Side-chain edits in a minibinder against a MmcQ/YjbR family protein

The surface covered by this binder was made of strands and neighboring loops on a MmcQ/YjbR family DNA-binding protein from Flavobacteriaceae. It mixed nonpolar and aromatic side chains with positively charged lysines. The binder was an 80-residue miniprotein that met it with a helix, several strands and connecting loops. All structures and outcomes described here were predicted by computer, and none was tested in the laboratory.

Target sequence: MIPYDFILERLYPLELRHKKMFGIDAFYYKEKIVFCLREKESNNDDNGVWIATKIDFHESLKEQIKDLRMIKMYPIKSWILLPADSDYFEEGVETIATLIKQNSPYVGVIPKPKKKKKKNTTK

Starting binder sequence: NDPNTMYLKMFIDGKLMDVYRTNALDYESDEEIEELNDAIFGALGGHTSNLVIVSPEEAQKISSEDELLALARKKLAELQ

Predicted complex (target, then binder):
């Protein structure tokens, strides 16, 4: 079951890919990972929406969405958290969805390019 | 004993940070698992992360948590 799944309704009619790993629900739009949804008993301070972004955009996102903060449990710089226990959670979710629909550069990261592996023979 | 049980262990700077017991049938390949891990955890800014995959075949040979951890640490050393 996907936590906070009302964000998916706000993203309609966008088509997202969904994958799950380490109990976290990751979502992709086109070639970008855009957010993760986390609701676990452990480290529950980090439950909420993990917004995929770059550290350079954190201040711009904080201007638009209240209560954003860094993830505590991992030293991850390409994410910023909208905590599930924020009084502004639903309002923040609406803003995240709007930014994704507008193709904002503040939300979404193209996953690390495939490493180019050398074959036993050179090109 | 599900024969498709596998374990994913994530290390940051050589320290075990997370363990995930999962089913190999939920993924098409180890490459898919690594790609997803890199998408979520790949940008740790000055830290080194390693994903260790304990395959279903390897998991069936393990009889304790200590053996599982020892295998995972051996595989981590081989990634270096």
């Amino acid at each position: 079951m996907i936590p906070y799944d009302f964000i998916l309704e706000r993203l309609y009619p966008l088509e997202l890919r969904h994958k799950k790993m380490f109990g976290i629900d990751a979502f992709y739009y086109k070639e970008k990972i855009v957010f993760c949804l986390r609701e676990k008993e452990s480290n529950n301070d980090d439950n909420g929406v993990w917004i995929a972004t770059k550290i350079d955009f954190h201040e711009s996102l904080k201007e638009q969405i209240k209560d954003l903060r860094m993830i505590k449990m991992y030293p991850i710089k390409s994410w910023i958290l909208l905590p599930a226990d924020s009084d502004y959670f639903e309002e923040g979710v609406e803003t995240i969805a709007t930014l994704i629909k507008q193709n904002s550069p503040y939300v979404g990261v193209i996953p690390k390019p495939k490493k180019k592996k050398k074959k036993n023979t050179t090109k | 004993n599900d024969p498709n049980t596998m374990y994913l262990k994530m290390f940051i700077d050589g320290k075990l940070m997370d363990v995930y017991r999962t089913n190999a049938l939920d993924y098409e390949s180890d490459e898919e698992i690594e790609e997803l891990n890199d998408a979520i955890f790949g940008a740790l800014g000055g830290h080194t992360s390693n994903l260790v995959i304990v395959s279903p075949e390897e998991a069936q040979k393990i009889s304790s948590e200590d053996e599982l951890l020892a295998l995972a640490r051996k595989k981590l050393a081989e990634l270096q």

At the start, the binder's strands lay against target Met21, Phe22 and Tyr74, while its first helix also reached target Lys19, Tyr28, Trp79 and Pro111. Each variant was made from the best design so far and compared with it.

The edit p.Leu36Tyr was predicted to weaken binding. Leu36, in the binder's first helix, had rested against target Lys19, Met21 and Tyr28. A larger, rigid ring with a polar hydroxyl may fit poorly there, but the variant could not be placed reliably on the target, so its contacts were unknown.

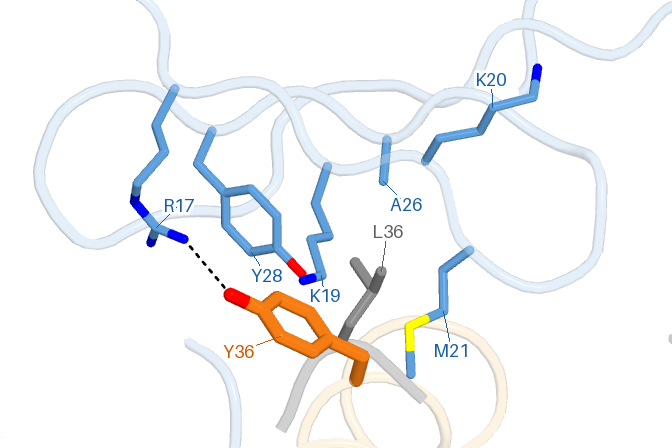
The p.Leu36Tyr edit, with the old side chain in gray, the new one in orange, and target residues including Lys19, Met21 and Tyr28 in blue. Each close-up shows one of several predicted models, with close polar atoms joined by dashes; the text goes by what most predictions agree on, which may be fewer bonds.

With p.Asp18Phe, the design scored far below the start. Asp18, on the binder's second strand, had touched target Phe22 and hydrogen-bonded to target Tyr74. Phenylalanine adds bulk and cannot make that bond. Either might explain the loss, though no dependable arrangement of the complex emerged.

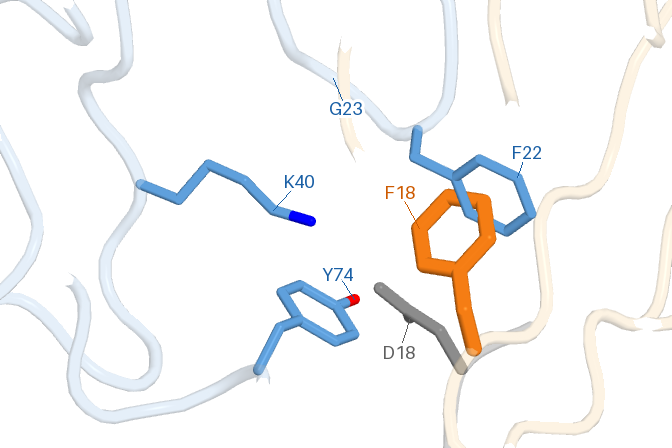
The p.Asp18Phe variant laid onto the earlier design's pose, beside target Phe22, Lys40 and Tyr74.

At the same position, p.Asp18Leu greatly reduced predicted binding and also left the binder's placement uncertain. Leucine is much closer to aspartate in size, so the two results together suggested that losing the carboxylate mattered more than gaining bulk.

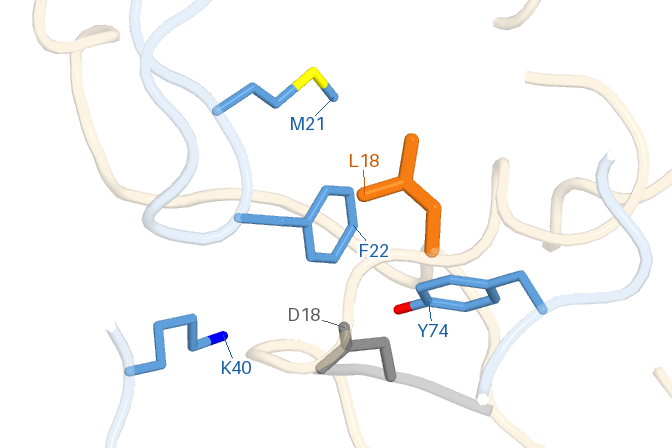
The p.Asp18Leu variant overlaid on the earlier design's pose, with target Met21, Phe22, Lys40 and Tyr74.

The p.Leu51Ile variant scored about level with the start, which remained the best design so far. On the binder's third strand, leucine had touched target Met21 and Phe22. Isoleucine kept only Phe22, while binder Met17 gained a contact with target Tyr74. Moving the branch point of this nonpolar side chain seemed to matter little.

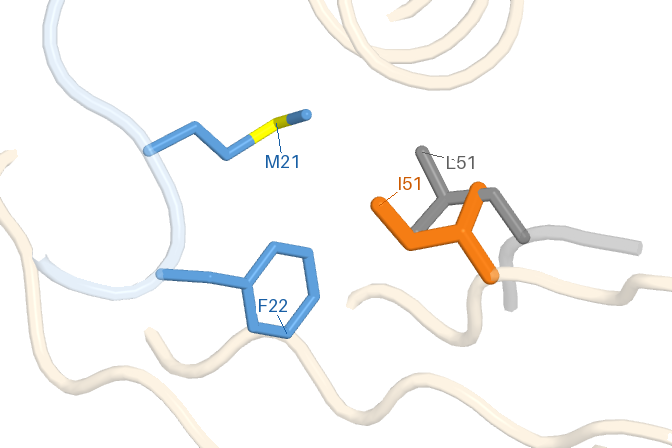
The p.Leu51Ile edit beside target Met21 and Phe22.

The edit p.Asn37Phe improved predicted binding and was carried forward. Asn37, in the binder's first helix, had met only target Met21, whereas phenylalanine reached both Met21 and Phe22. An aromatic ring probably suited this nonpolar pair better than a polar amide did, even though binder Phe41 lost its own contact with target Phe22.

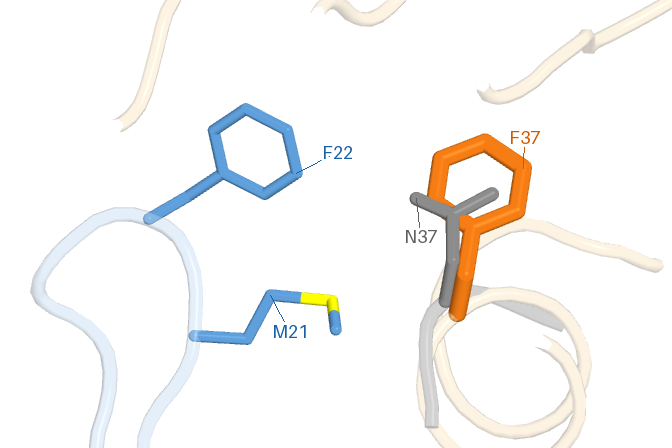
The p.Asn37Phe edit with target Met21 and Phe22.

On this new background, p.Leu36Ala was predicted to destabilize the complex severely. Of leucine's target partners, Lys19, Met21 and Tyr28, alanine retained only Met21. The binder also shifted: its Tyr27 gained target Met21, its Leu8 lost that residue, and its Met10 and Asp18 lost target Phe22. Leucine's bulk may therefore have helped seat the strands as well as the helix.

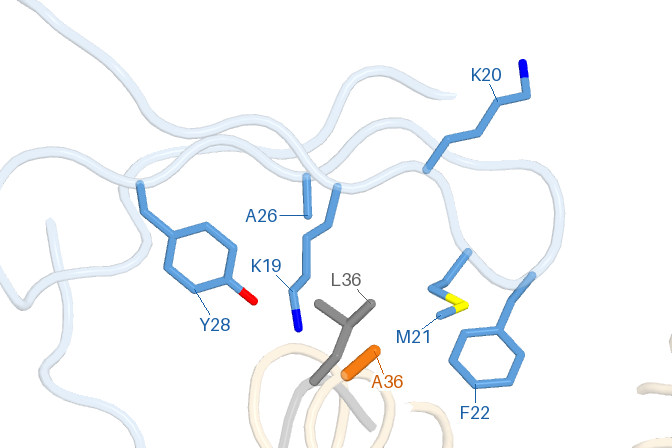
The p.Leu36Ala edit among target residues including Lys19, Met21, Phe22 and Tyr28.

The p.Asp26Pro variant was far less likely to bind, by the model. Asp26, in a binder loop, had only grazed target Lys19, and the variant had no trustworthy placement, so contacts did not explain the result. Proline restricts the backbone and lacks an amide hydrogen, which may have distorted the loop.

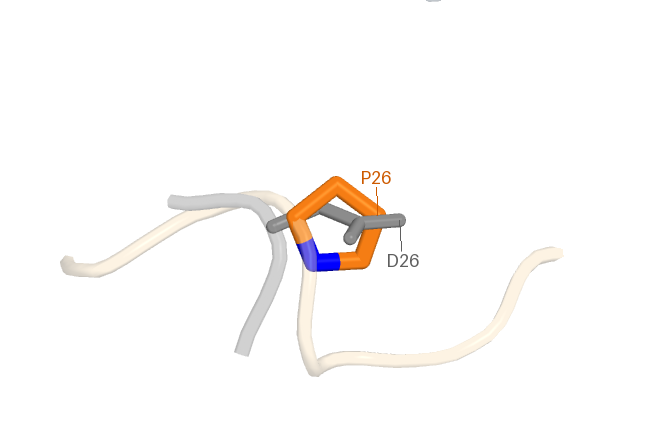
The p.Asp26Pro edit, with no target residue near enough to be drawn.

With p.Leu36Met, predicted binding was reduced. Methionine on the binder's helix kept target Lys19 and Met21 but exchanged Tyr28 for Lys20, and binder Leu44 lost target Pro75. Since tyrosine, alanine and methionine all fell short, the site appeared to prefer leucine's size and branched shape, beyond simple hydrophobicity.

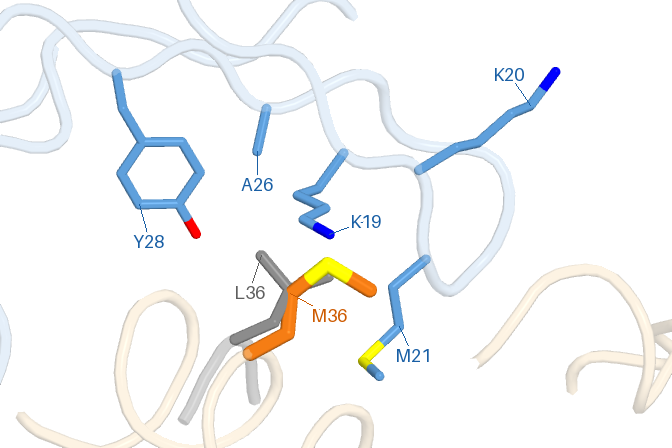
The p.Leu36Met edit near target Lys19, Lys20, Met21 and Tyr28.

The edit p.Lys9Leu was predicted to strengthen binding greatly, and it was kept alongside p.Asn37Phe. On the binder's first strand, both lysine and leucine merely brushed target Phe22, so direct contact did not account for the gain. Elsewhere, binder Phe41 regained target Phe22 and added Ile24, while binder Asp18 lost its hydrogen bond to target Tyr74. Leucine may have acted indirectly, by improving the binder's own packing.

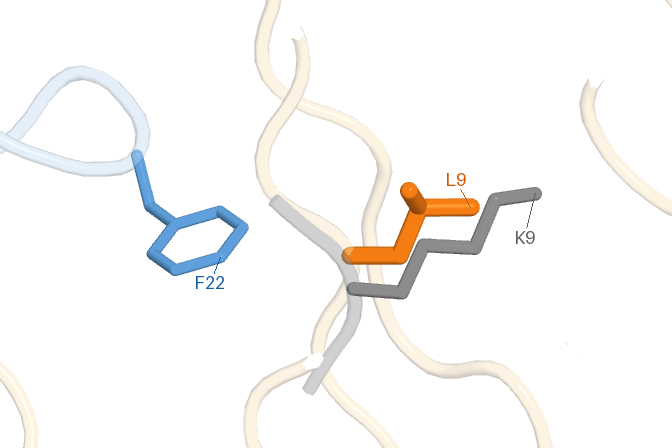
The p.Lys9Leu edit with target Phe22.

The p.Val19Tyr variant scored below the best design so far. Neither side chain at this position on the binder's second strand made much contact with target Phe22, and a new contact between binder Ile12 and target Pro75 offered no reason for the decline. Valine favors strand geometry, so the cost might have arisen within the binder.

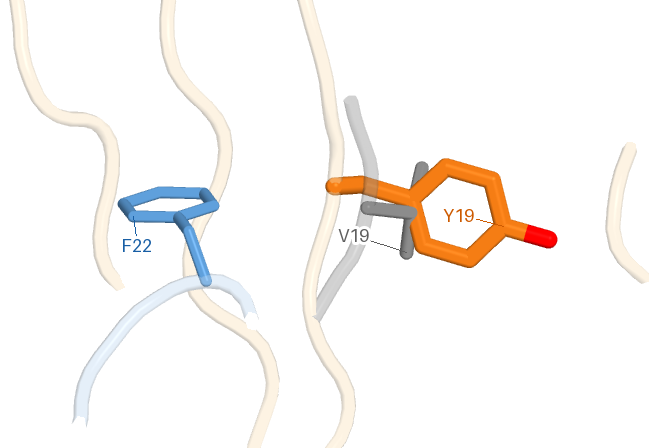
The p.Val19Tyr edit with target Phe22.

With p.Asp18Pro, predicted binding fell sharply. By now, binder Asp18 lay against target Phe22 and formed a salt bridge with target Lys40. Proline lost the bridge and hardly reached Phe22. Binder Phe41 also lost target Ile24, although binder Ile12 gained target Pro75. Proline can disrupt a strand, but all three replacements here removed the carboxylate, making that the simplest shared explanation.

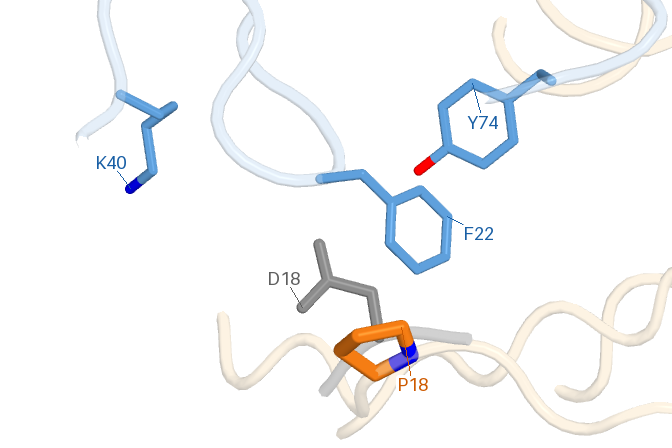
The p.Asp18Pro edit beside target Phe22, Lys40 and Tyr74.

The edit p.Tyr20Asp was predicted to stabilize the complex and joined the two edits already retained. Tyrosine, on the binder's second strand, had spread across target Lys20, Met21 and Phe22. Aspartate touched only Phe22 but also hydrogen-bonded to its backbone. A well-placed polar bond apparently outweighed broader packing, a reminder that even a nonpolar target residue offers polar backbone atoms.

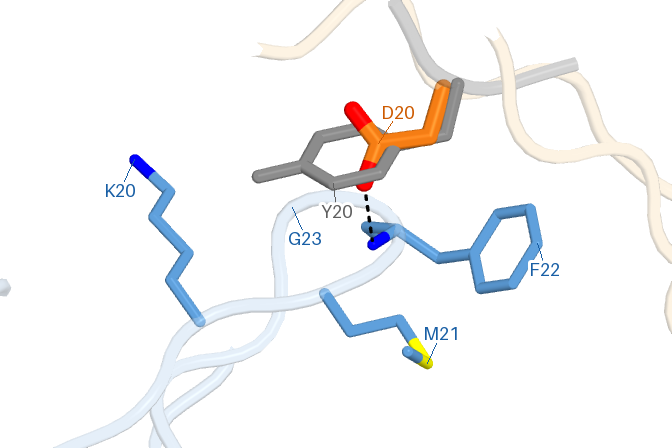
The p.Tyr20Asp edit with target Lys20, Met21, Phe22 and Gly23.

After p.Leu44Phe, predicted binding was essentially unchanged, and the edit was not kept. In this binder loop, both side chains rested on target Pro75 and Ile76. Binder Ile12 gained target Pro75, while binder Asp26 lost a backbone hydrogen bond to target Lys19. Leucine seemed to cover this nonpolar patch adequately already.

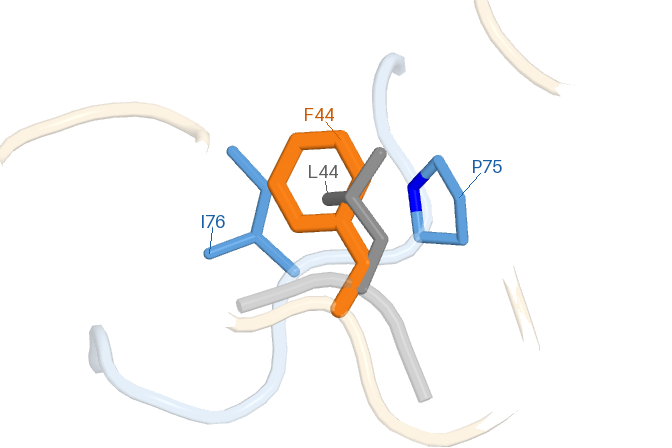
The p.Leu44Phe edit beside target Pro75 and Ile76.

The p.Met10Leu variant was about as likely to bind, by the model, as the best design so far, so methionine stayed. Either residue on the binder's first strand contacted target Phe22 and Tyr74, suggesting that both were suitable partners for these rings. The backbone bond from binder Asp26 to target Lys19 and the contact of binder Phe41 with target Ile24 disappeared without evident cost.

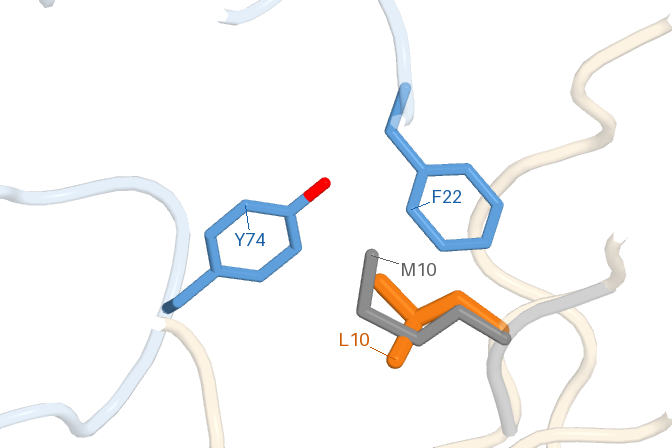
The p.Met10Leu edit with target Phe22 and Tyr74.

The edit p.Phe41Asn scored far below the best design so far. From the binder's first helix, Phe41 had spanned target Phe22, Ile24 and Tyr74. Asparagine made no consistent contact with the target, and binder Met10 and Met17 both lost target Tyr74. The small polar amide probably left a gap in a hydrophobic cluster that the ring had held together.

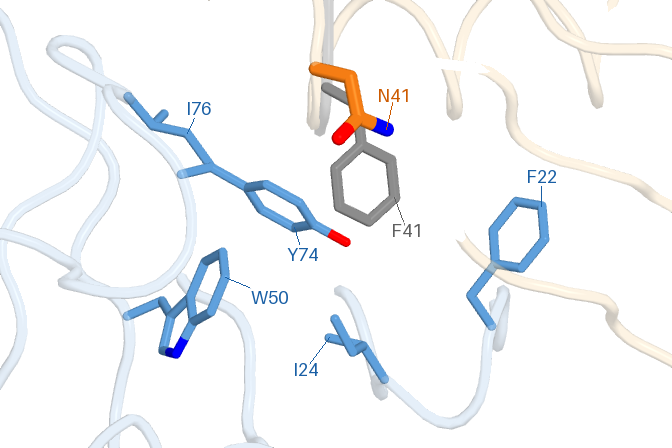
The p.Phe41Asn edit among target Phe22, Ile24, Trp50, Tyr74 and Ile76.

With p.Tyr27Ser, predicted binding stayed about the same, and the edit was not adopted. Tyr27, in a binder loop, had hydrogen-bonded to the backbone of target Lys20, whereas serine found no lasting target partner. Target Lys19 also lost its backbone bond from binder Asp26 and its packing and salt bridge with binder Glu32. These mostly polar contacts may have contributed little because water can satisfy the same groups.

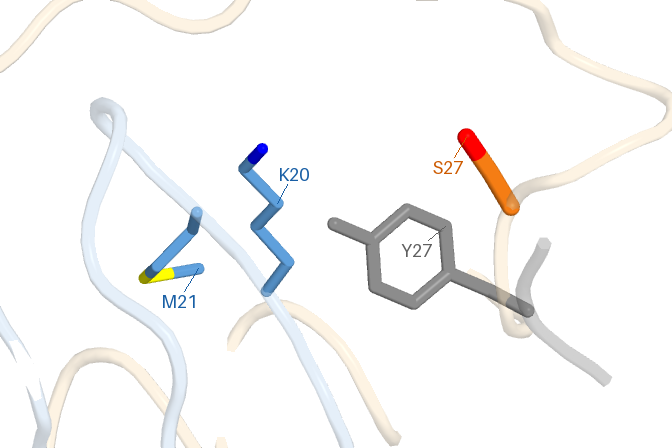
The p.Tyr27Ser edit near target Lys20 and Met21.

The best design overall was p.Lys9Leu + p.Tyr20Asp + p.Asn37Phe. It scored far above the start, and its interface was predicted with confidence.

Final binder sequence: NDPNTMYLLMFIDGKLMDVDRTNALDYESDEEIEELFDAIFGALGGHTSNLVIVSPEEAQKISSEDELLALARKKLAELQ

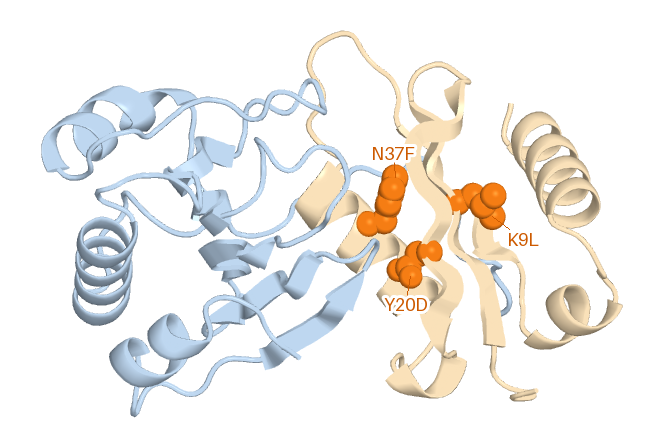
The whole final complex, with the target in pale blue, the binder in pale orange and the side chains that differ from the start as orange spheres.

Taken together, the predictions favored a binder that covered target Met21, Phe22 and Tyr74 with nonpolar side chains. On the binder's helix, that meant phenylalanine at positions 37 and 41 and leucine at 36. On its second strand, they favored aspartate at 18, near target Lys40, and at 20, within reach of the backbone of target Phe22. Leucine was preferred to lysine at binder position 9 despite minimal direct contact. Binder positions 10, 44 and 51 each accepted another nonpolar residue, and position 27 tolerated serine.

By the same predictions, the things to avoid in the binder were tyrosine, alanine or methionine at 36, asparagine in place of either helix phenylalanine, loss of the carboxylate at 18, tyrosine at 19 and proline at 26.